Q: The target is a bacterial DUF1905 domain-containing protein, possibly a single domain of it, and the binder is a nanobody.

Target: MKLIEWEVSEDSYQEQIIIPKEIRDLAGEEGISTEVKQKTAVEILNLNTGESYSGRLAITGTNQLYLPVEIQKMLKGSGQIRIRLL

Starting design: DVQLVESGGGLVQPGGSLRLSCAASGDVFRINSMGWYRQAPGKQRELVATITSRGITVYADSVKGRFTISRDNAKNTVYLQMNSLRPEDTAVYYCNAAVRRSRYLSDEYWGQGTLVTVSS

Folding the sequences together gives this model.
Amino acid sequence: MKLIEWEVSEDSYQEQIIIPKEIRDLAGEEGISTEVKQKTAVEILNLNTGESYSGRLAITGTNQLYLPVEIQKMLKGSGQIRIRLL
Amino acid sequence: DVQLVESGGGLVQPGGSLRLSCAASGDVFRINSMGWYRQAPGKQRELVATITSRGITVYADSVKGRFTISRDNAKNTVYLQMNSLRPEDTAVYYCNAAVRRSRYLSDEYWGQGTLVTVSS
């Protein structure tokens, strides 16, 4: 089974994370929607603390994952994360 | 391709301990993460623990403080030390590996499963 995943490292996480074009293209090939106005299932793992989130997140008009406040708290402002499309 | 072989399951009393092993063979240099999932009869498979190639560990809330995942890189083997076992831990435990295929794509592999029964 194929897994689409990438790592992000930020000095300060904002309310949104860019979904790279390569990821959007791969998702389309696997039938996973990353279209605006839809939610997509993700797993986000904080690579520094081991905390994780699994759920559905909204896609913004600029092809970004919207990060609810509870996820922003999990990320604690900075660090390395792994995002996996489910 | 990667092959995963689990061992260490069995019958144990509540409060007891077991150690599961999962040996990986094949294209092991591209393994990005390994972990353990479990499935009880009539239930969906759920994450128990994962460990990344850099040693980051993740645990399900239900096992935190009782289970420990570890890896022996020389043997390409992951272990799940299960302490303070409860009847609700009864399940088939599956080893899982994510093997990098390209920059953003991995292939997922599963072991055959090993049964853990916690019963008095």

How does this design sit on the target?

A: All structures and binding outcomes here are predictions from modeled complexes, not measurements. Numbering runs sequentially along each chain, with no antibody scheme.

CDR3 lies along the target's first strand: binder Y104, S106 and E108 pair backbones with target E5, L3 and M1. In CDR2, R54 forms a salt bridge with target E7, while I56 and V58 rest against target L47 and L45, respectively. In CDR1, N32 hydrogen-bonds to target E5.

Q: What does I56F/L105E do?

A: Predicted affinity falls. CDR3's L105 lay against target K2, where glutamate might seem suitable, but the candidate has no reliable placement to show which change is responsible.

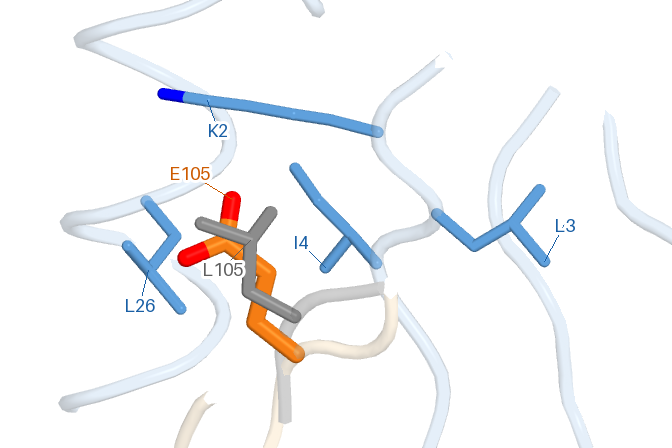
L105E near target K2, L3 and I4, with the old side chain gray, the new orange and target residues blue. Dashes in these pictures mark polar contacts in a single prediction; the text counts only contacts that most of the models share.

Q: And T52S/I56V/T57L/S106N?

A: The calculation disfavors it. Three changes alter CDR2 near target L45, L47 and G50, and the fourth replaces a hydroxyl bonded to target E5. The new contacts are uncertain.

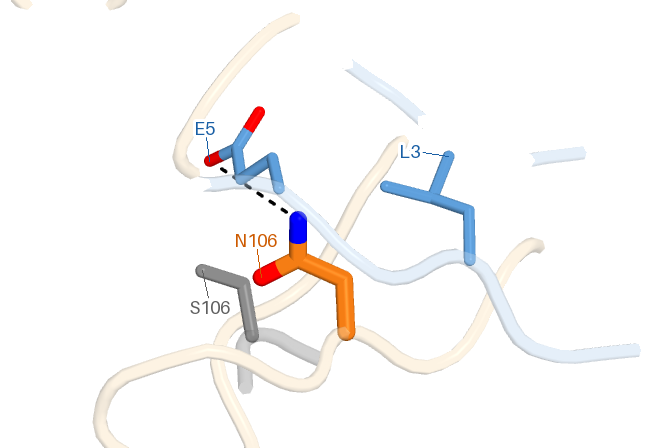
S106N beside target L3 and E5.

Q: What about A98G in CDR3?

A: It is predicted to impair binding. Alanine only grazed target L3 and R84, so contacts explain little; glycine may loosen the loop.

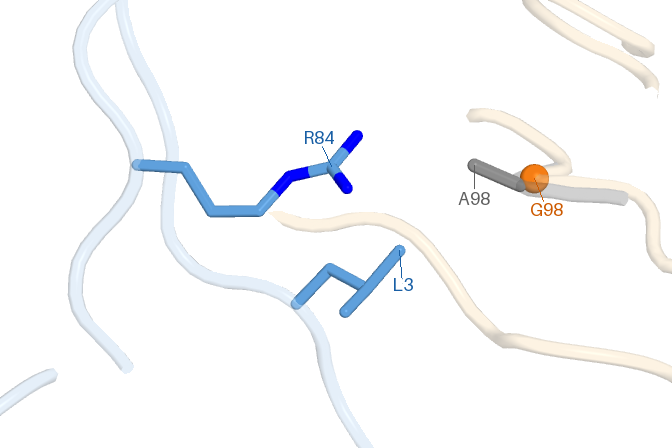
A98G near target L3 and R84.

Q: How does V58N fare?

A: Predicted affinity rises, making this the best design so far. Valine rested on target L45 and G50. Asparagine keeps the L45 contact and hydrogen-bonds to target S52 and the G50 backbone, apparently satisfying polar groups that valine could not.

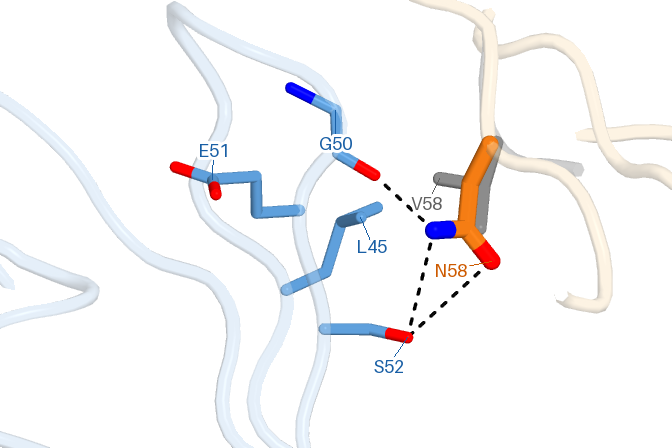
V58N with target L45, G50, E51 and S52.

Q: What if T57L/S106A is added?

A: It is predicted to be harmless but no better, and is not kept. Binder position 57 still only brushes the target. Alanine retains serine's contacts with target L3 but loses the hydrogen bond to target E5, which gains a possibly compensating salt bridge from binder R100.

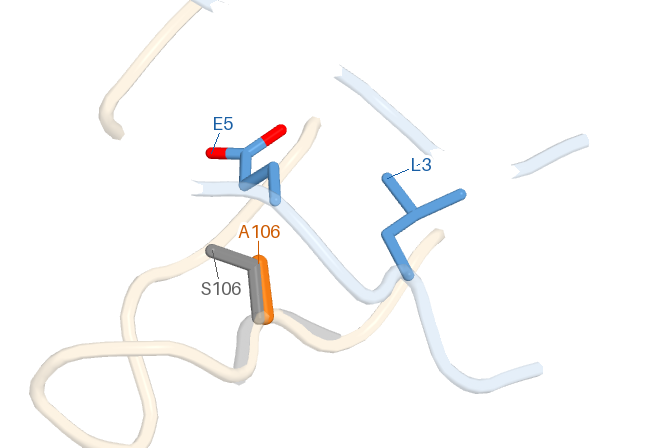
S106A beside target L3 and E5.

Q: What happens with R54D?

A: Predicted affinity falls sharply. Arginine paired with target E7, so aspartate probably turns attraction into repulsion, though its position is unresolved.

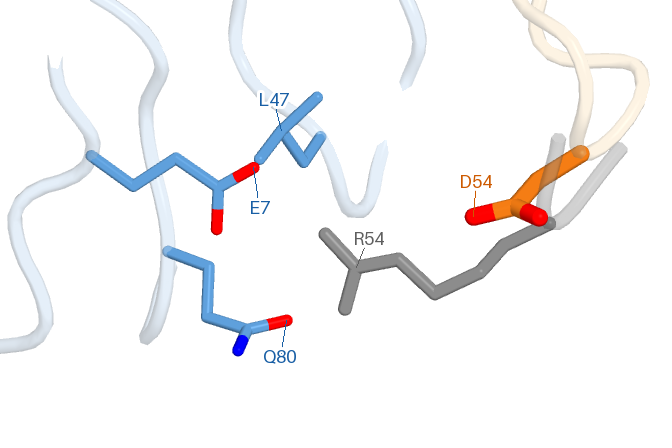
R54D near target E7, L47 and Q80.

Q: And T52N/Y104K?

A: It is predicted to be very harmful. Binder T52 hardly reached target L45, but Y104 nestled against target W6, E22 and I23. Lysine plausibly suits that partly hydrophobic patch poorly, although neither change is isolated.

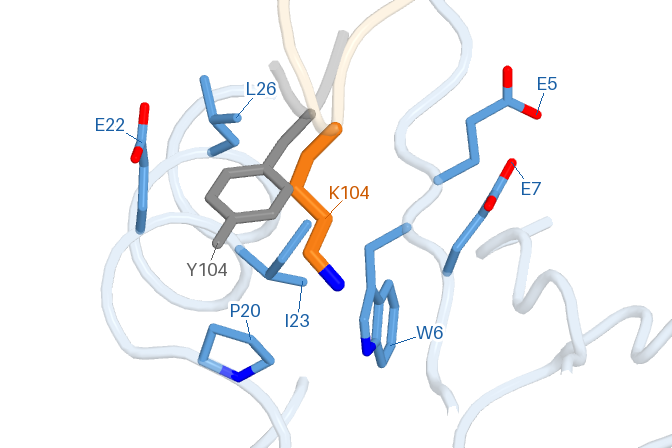
Y104K overlaid on the earlier pose, near target W6, E22 and I23.

Q: What about Y104L/S106N?

A: The calculation strongly disfavors it, and no dependable arrangement emerges. Leucine is hydrophobic but lacks the broad ring that met target W6 and I23. Asparagine may also fit poorly between target L3 and E5.

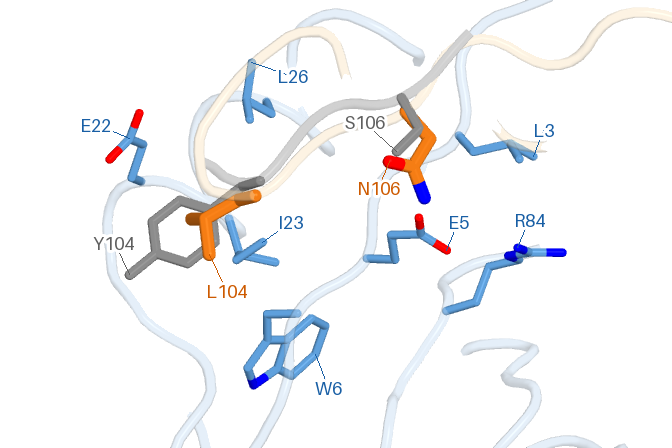
Y104L/S106N overlaid on the earlier pose, with target L3, E5, W6 and I23.

Q: What does N32W do in CDR1?

A: It is predicted to diminish binding greatly. In the best design so far, N32 only skims target E5. Tryptophan's bulk may be hard to accommodate among its present neighbors, but the contacts offer no clear explanation.

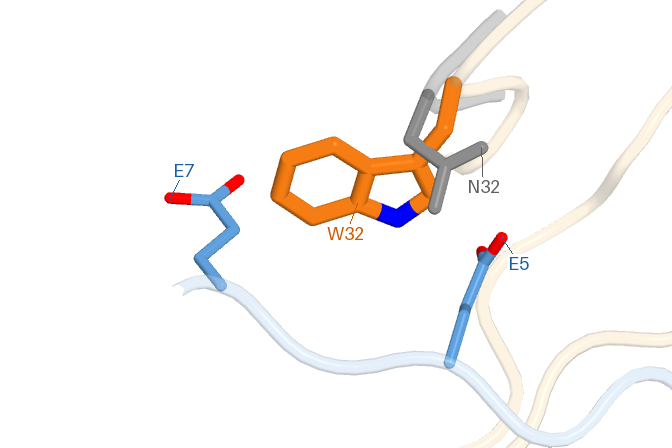
N32W near target E5 and E7.

Q: How about S106L?

A: This change is predicted to boost binding and is carried forward. Leucine keeps the backbone bond to target L3 and trades serine's hydrogen bond to target E5 for packing against both residues. Even glutamate has a nonpolar stem to cover, which may explain the gain. Elsewhere, binder S33, R100 and L105 gain contacts with target R84, E5 and E30, respectively.

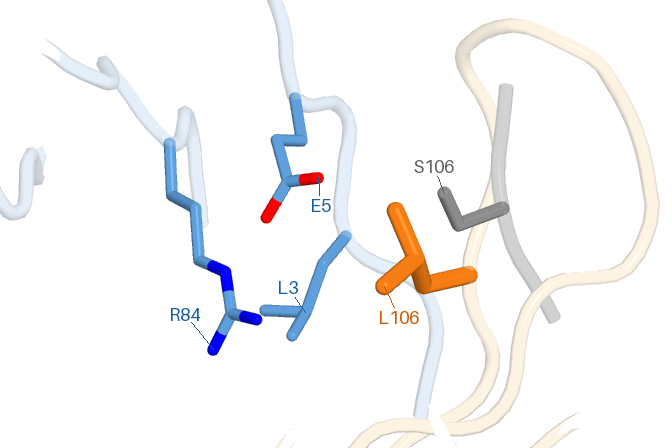
S106L among target L3, E5 and R84.

Q: What comes of Y59W/R100K/R101I/Y104W?

A: The calculation favors it, and it becomes the best design so far. In CDR2, Y59 had no lasting contact, whereas W59 lies against target T49 and G50 and pairs backbones with G50 and S52. In CDR3, I101 replaces a like-charge encounter with target K2 by packing against it. W104 gives up tyrosine's hydrogen bond to target E22 but reaches L26.

Binder K100 lacks arginine's salt bridge, and N58 swaps its bond to target S52 for the N46 backbone. Broader packing and less repulsion plausibly outweigh the losses, but no single change can be credited.

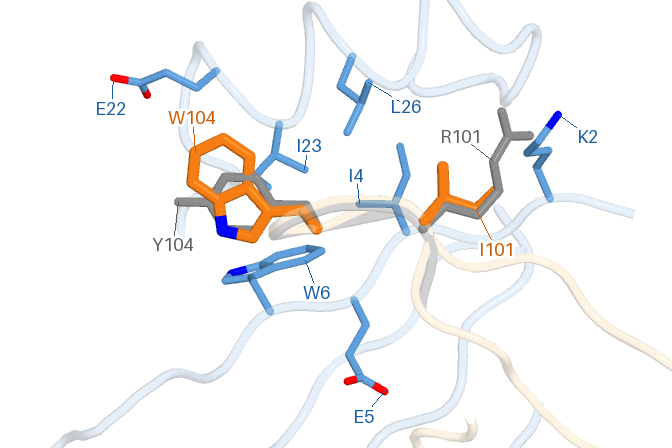
Y104W/R101I with target K2, W6, E22, I23 and L26.

Q: And E108H?

A: Predicted affinity drops steeply. Glutamate paired backbones with target M1 and leaned on M1 and L3. Histidine could in principle make the same backbone bond, so the side chain's shape or charge probably matters.

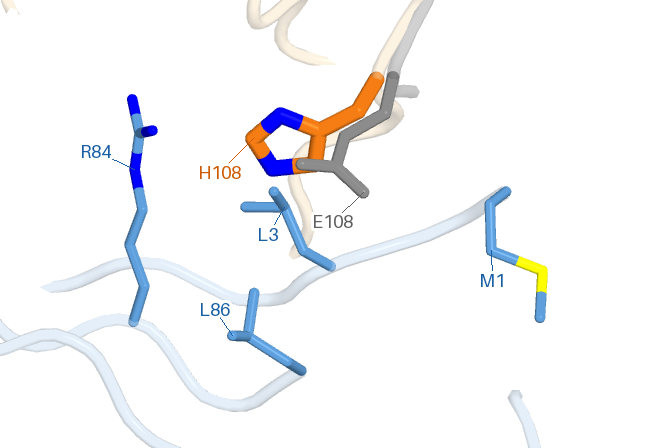
E108H overlaid on the earlier pose, near target M1, L3 and R84.

Q: What does I56F/L106I do?

A: It is predicted to impair binding severely. F56 loses isoleucine's light touch on target L47, while I106 retains leucine's contacts. Binder N32 loses its bond to target E5, and framework Y37 its packing on target E43. The binder may shift subtly, but the local contacts hardly explain so large a drop.

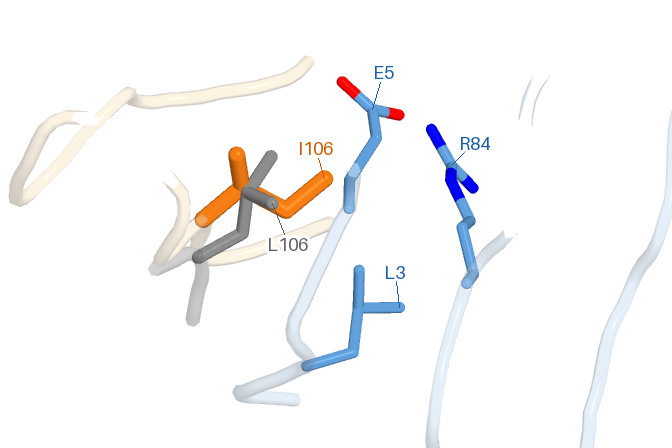
L106I among target L3, E5 and R84.

Q: How does T50N/W104I/L105N/L106Y fare?

A: It is heavily disfavored by the calculation. Binder T50 was marginal, but positions 104 to 106 covered target K2, L3, W6 and nearby helix residues. Replacing all three likely disrupts that fit, though the new contacts are unknown.

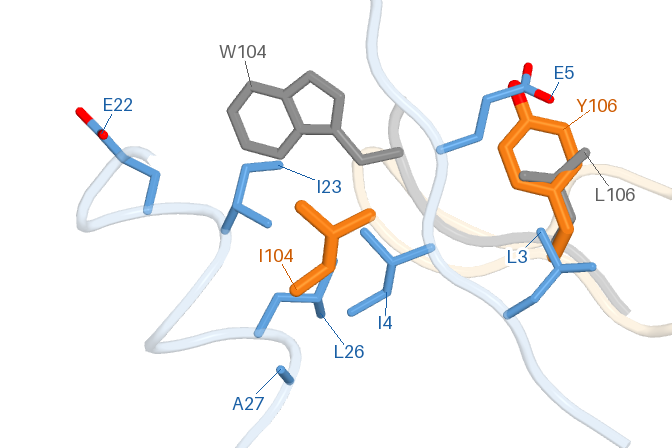
W104I/L106Y overlaid on the earlier pose, with target L3, E5, I23 and L26.

Q: What about I101P?

A: Predicted affinity falls a long way. Isoleucine rested against target K2; proline may sacrifice that contact and bend CDR3 ahead of its paired strand.

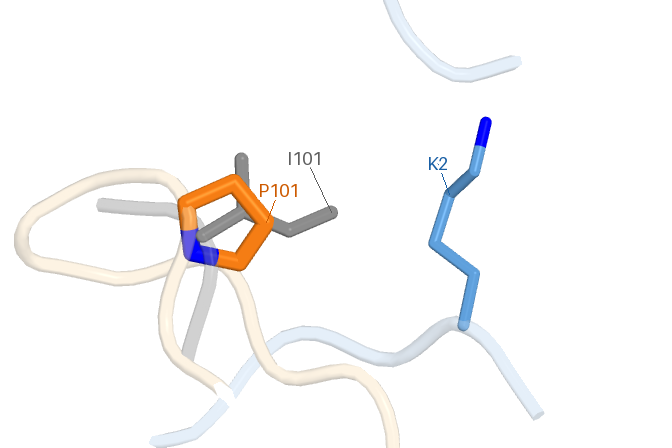
I101P beside target K2.

Q: And S33R/E108H?

A: The pair is predicted to be very harmful. CDR1's S33 hydrogen-bonded to target R84, which arginine could repel. However, E108H is strongly disfavored alone, so the share due to S33R is unclear.

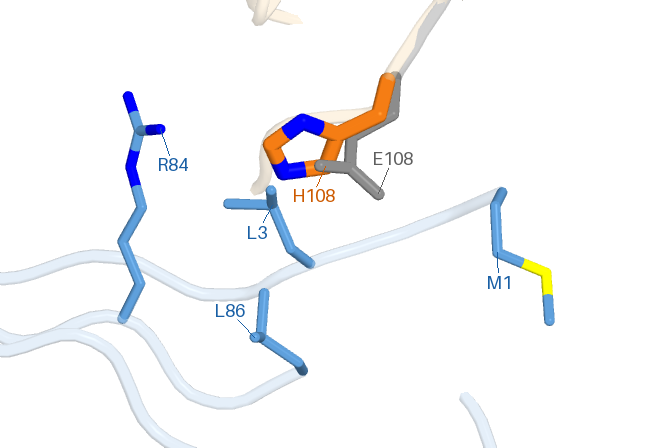
E108H overlaid on the earlier pose, beside target M1, L3, R84 and L86.

Q: What happens with N32W/T52F?

A: It is predicted to improve binding, and both changes are kept. W32 preserves asparagine's hydrogen bond to target E5 and adds packing against target R82. T52 only grazed that arginine, whereas F52 presses on it and on target L45. The binder's own L47 also meets target E43.

Aromatic rings suit arginine's flat end and long stem. Since N32W alone was strongly disfavored earlier, its effect seems to depend on F52, the intervening changes, or both.

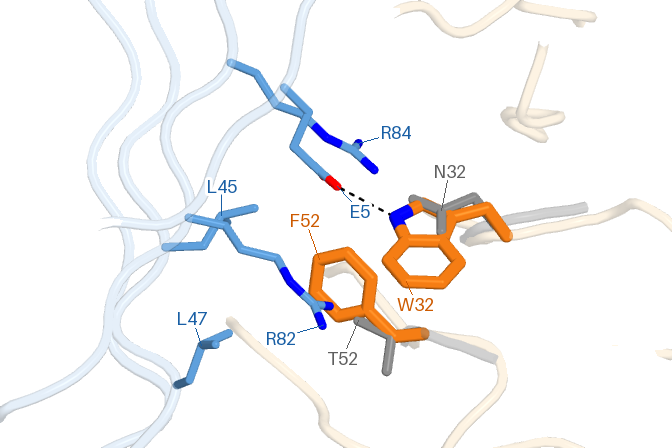
N32W/T52F with target E5, L45 and R82.

Q: What does S33D do?

A: It is predicted to diminish binding greatly. Aspartate replaces serine's hydrogen bond to target R84 with salt bridges to R82 and R84, but sits close to negatively charged target E5. Binder W32 also loses its packing on target R82, as do binder Y37 and L47 on target E43. Repulsion and lost packing seemingly outweigh the bridges and the hydrogen bonds gained elsewhere.

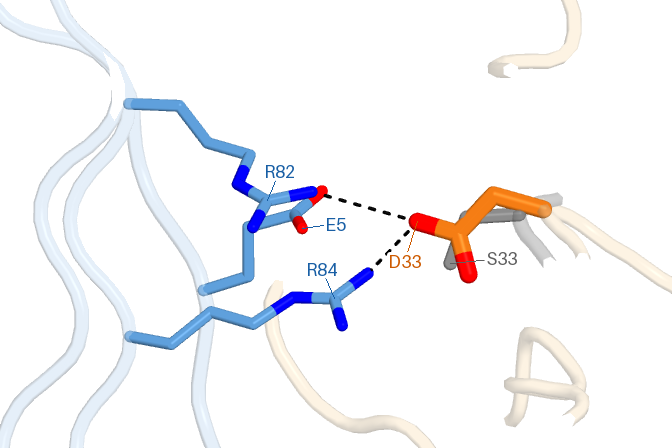
S33D among target E5, R82 and R84.

Q: Which design is best overall?

A: The one carrying N32W/T52F/V58N/Y59W/R100K/R101I/Y104W/S106L. Its predicted binding is far better than the starting design's, and its interface is modeled with confidence.

Final design: DVQLVESGGGLVQPGGSLRLSCAASGDVFRIWSMGWYRQAPGKQRELVATIFSRGITNWADSVKGRFTISRDNAKNTVYLQMNSLRPEDTAVYYCNAAVKISRWLLDEYWGQGTLVTVSS

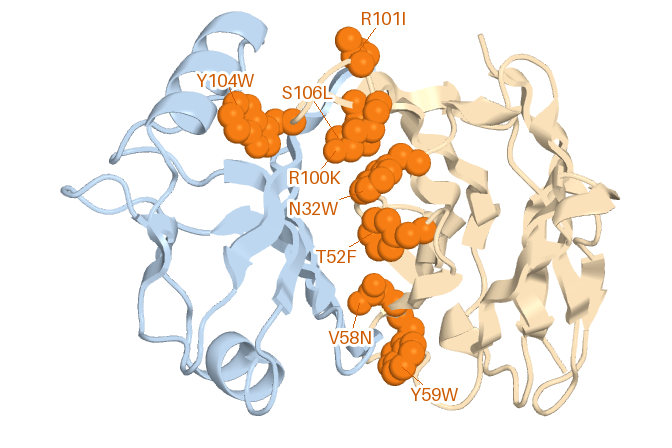
The whole final complex, with the target pale blue, the binder pale orange and changed side chains as orange spheres.

Q: What does this target want from a binder?

A: The predictions favor backbone pairing in two places: binder positions 104, 106 and 108 along the target's first strand, and W59 beside target G50 and S52. Around these, they favor an aromatic ring at binder position 104, leucine at 106, glutamate at 108 and nonpolar side chains at 101 and 105. Asparagine at 58 supplies hydrogen bonds, and rings at 32 and 52 together cover target R82. Of the gains, only V58N and S106L are isolated.

The predictions argue against aspartate at binder positions 33 or 54, histidine at 108, and glycine at 98 or proline at 101. Where target charges of both signs cluster, as around binder position 33, they prefer small, neutral serine even to a side chain that forms salt bridges.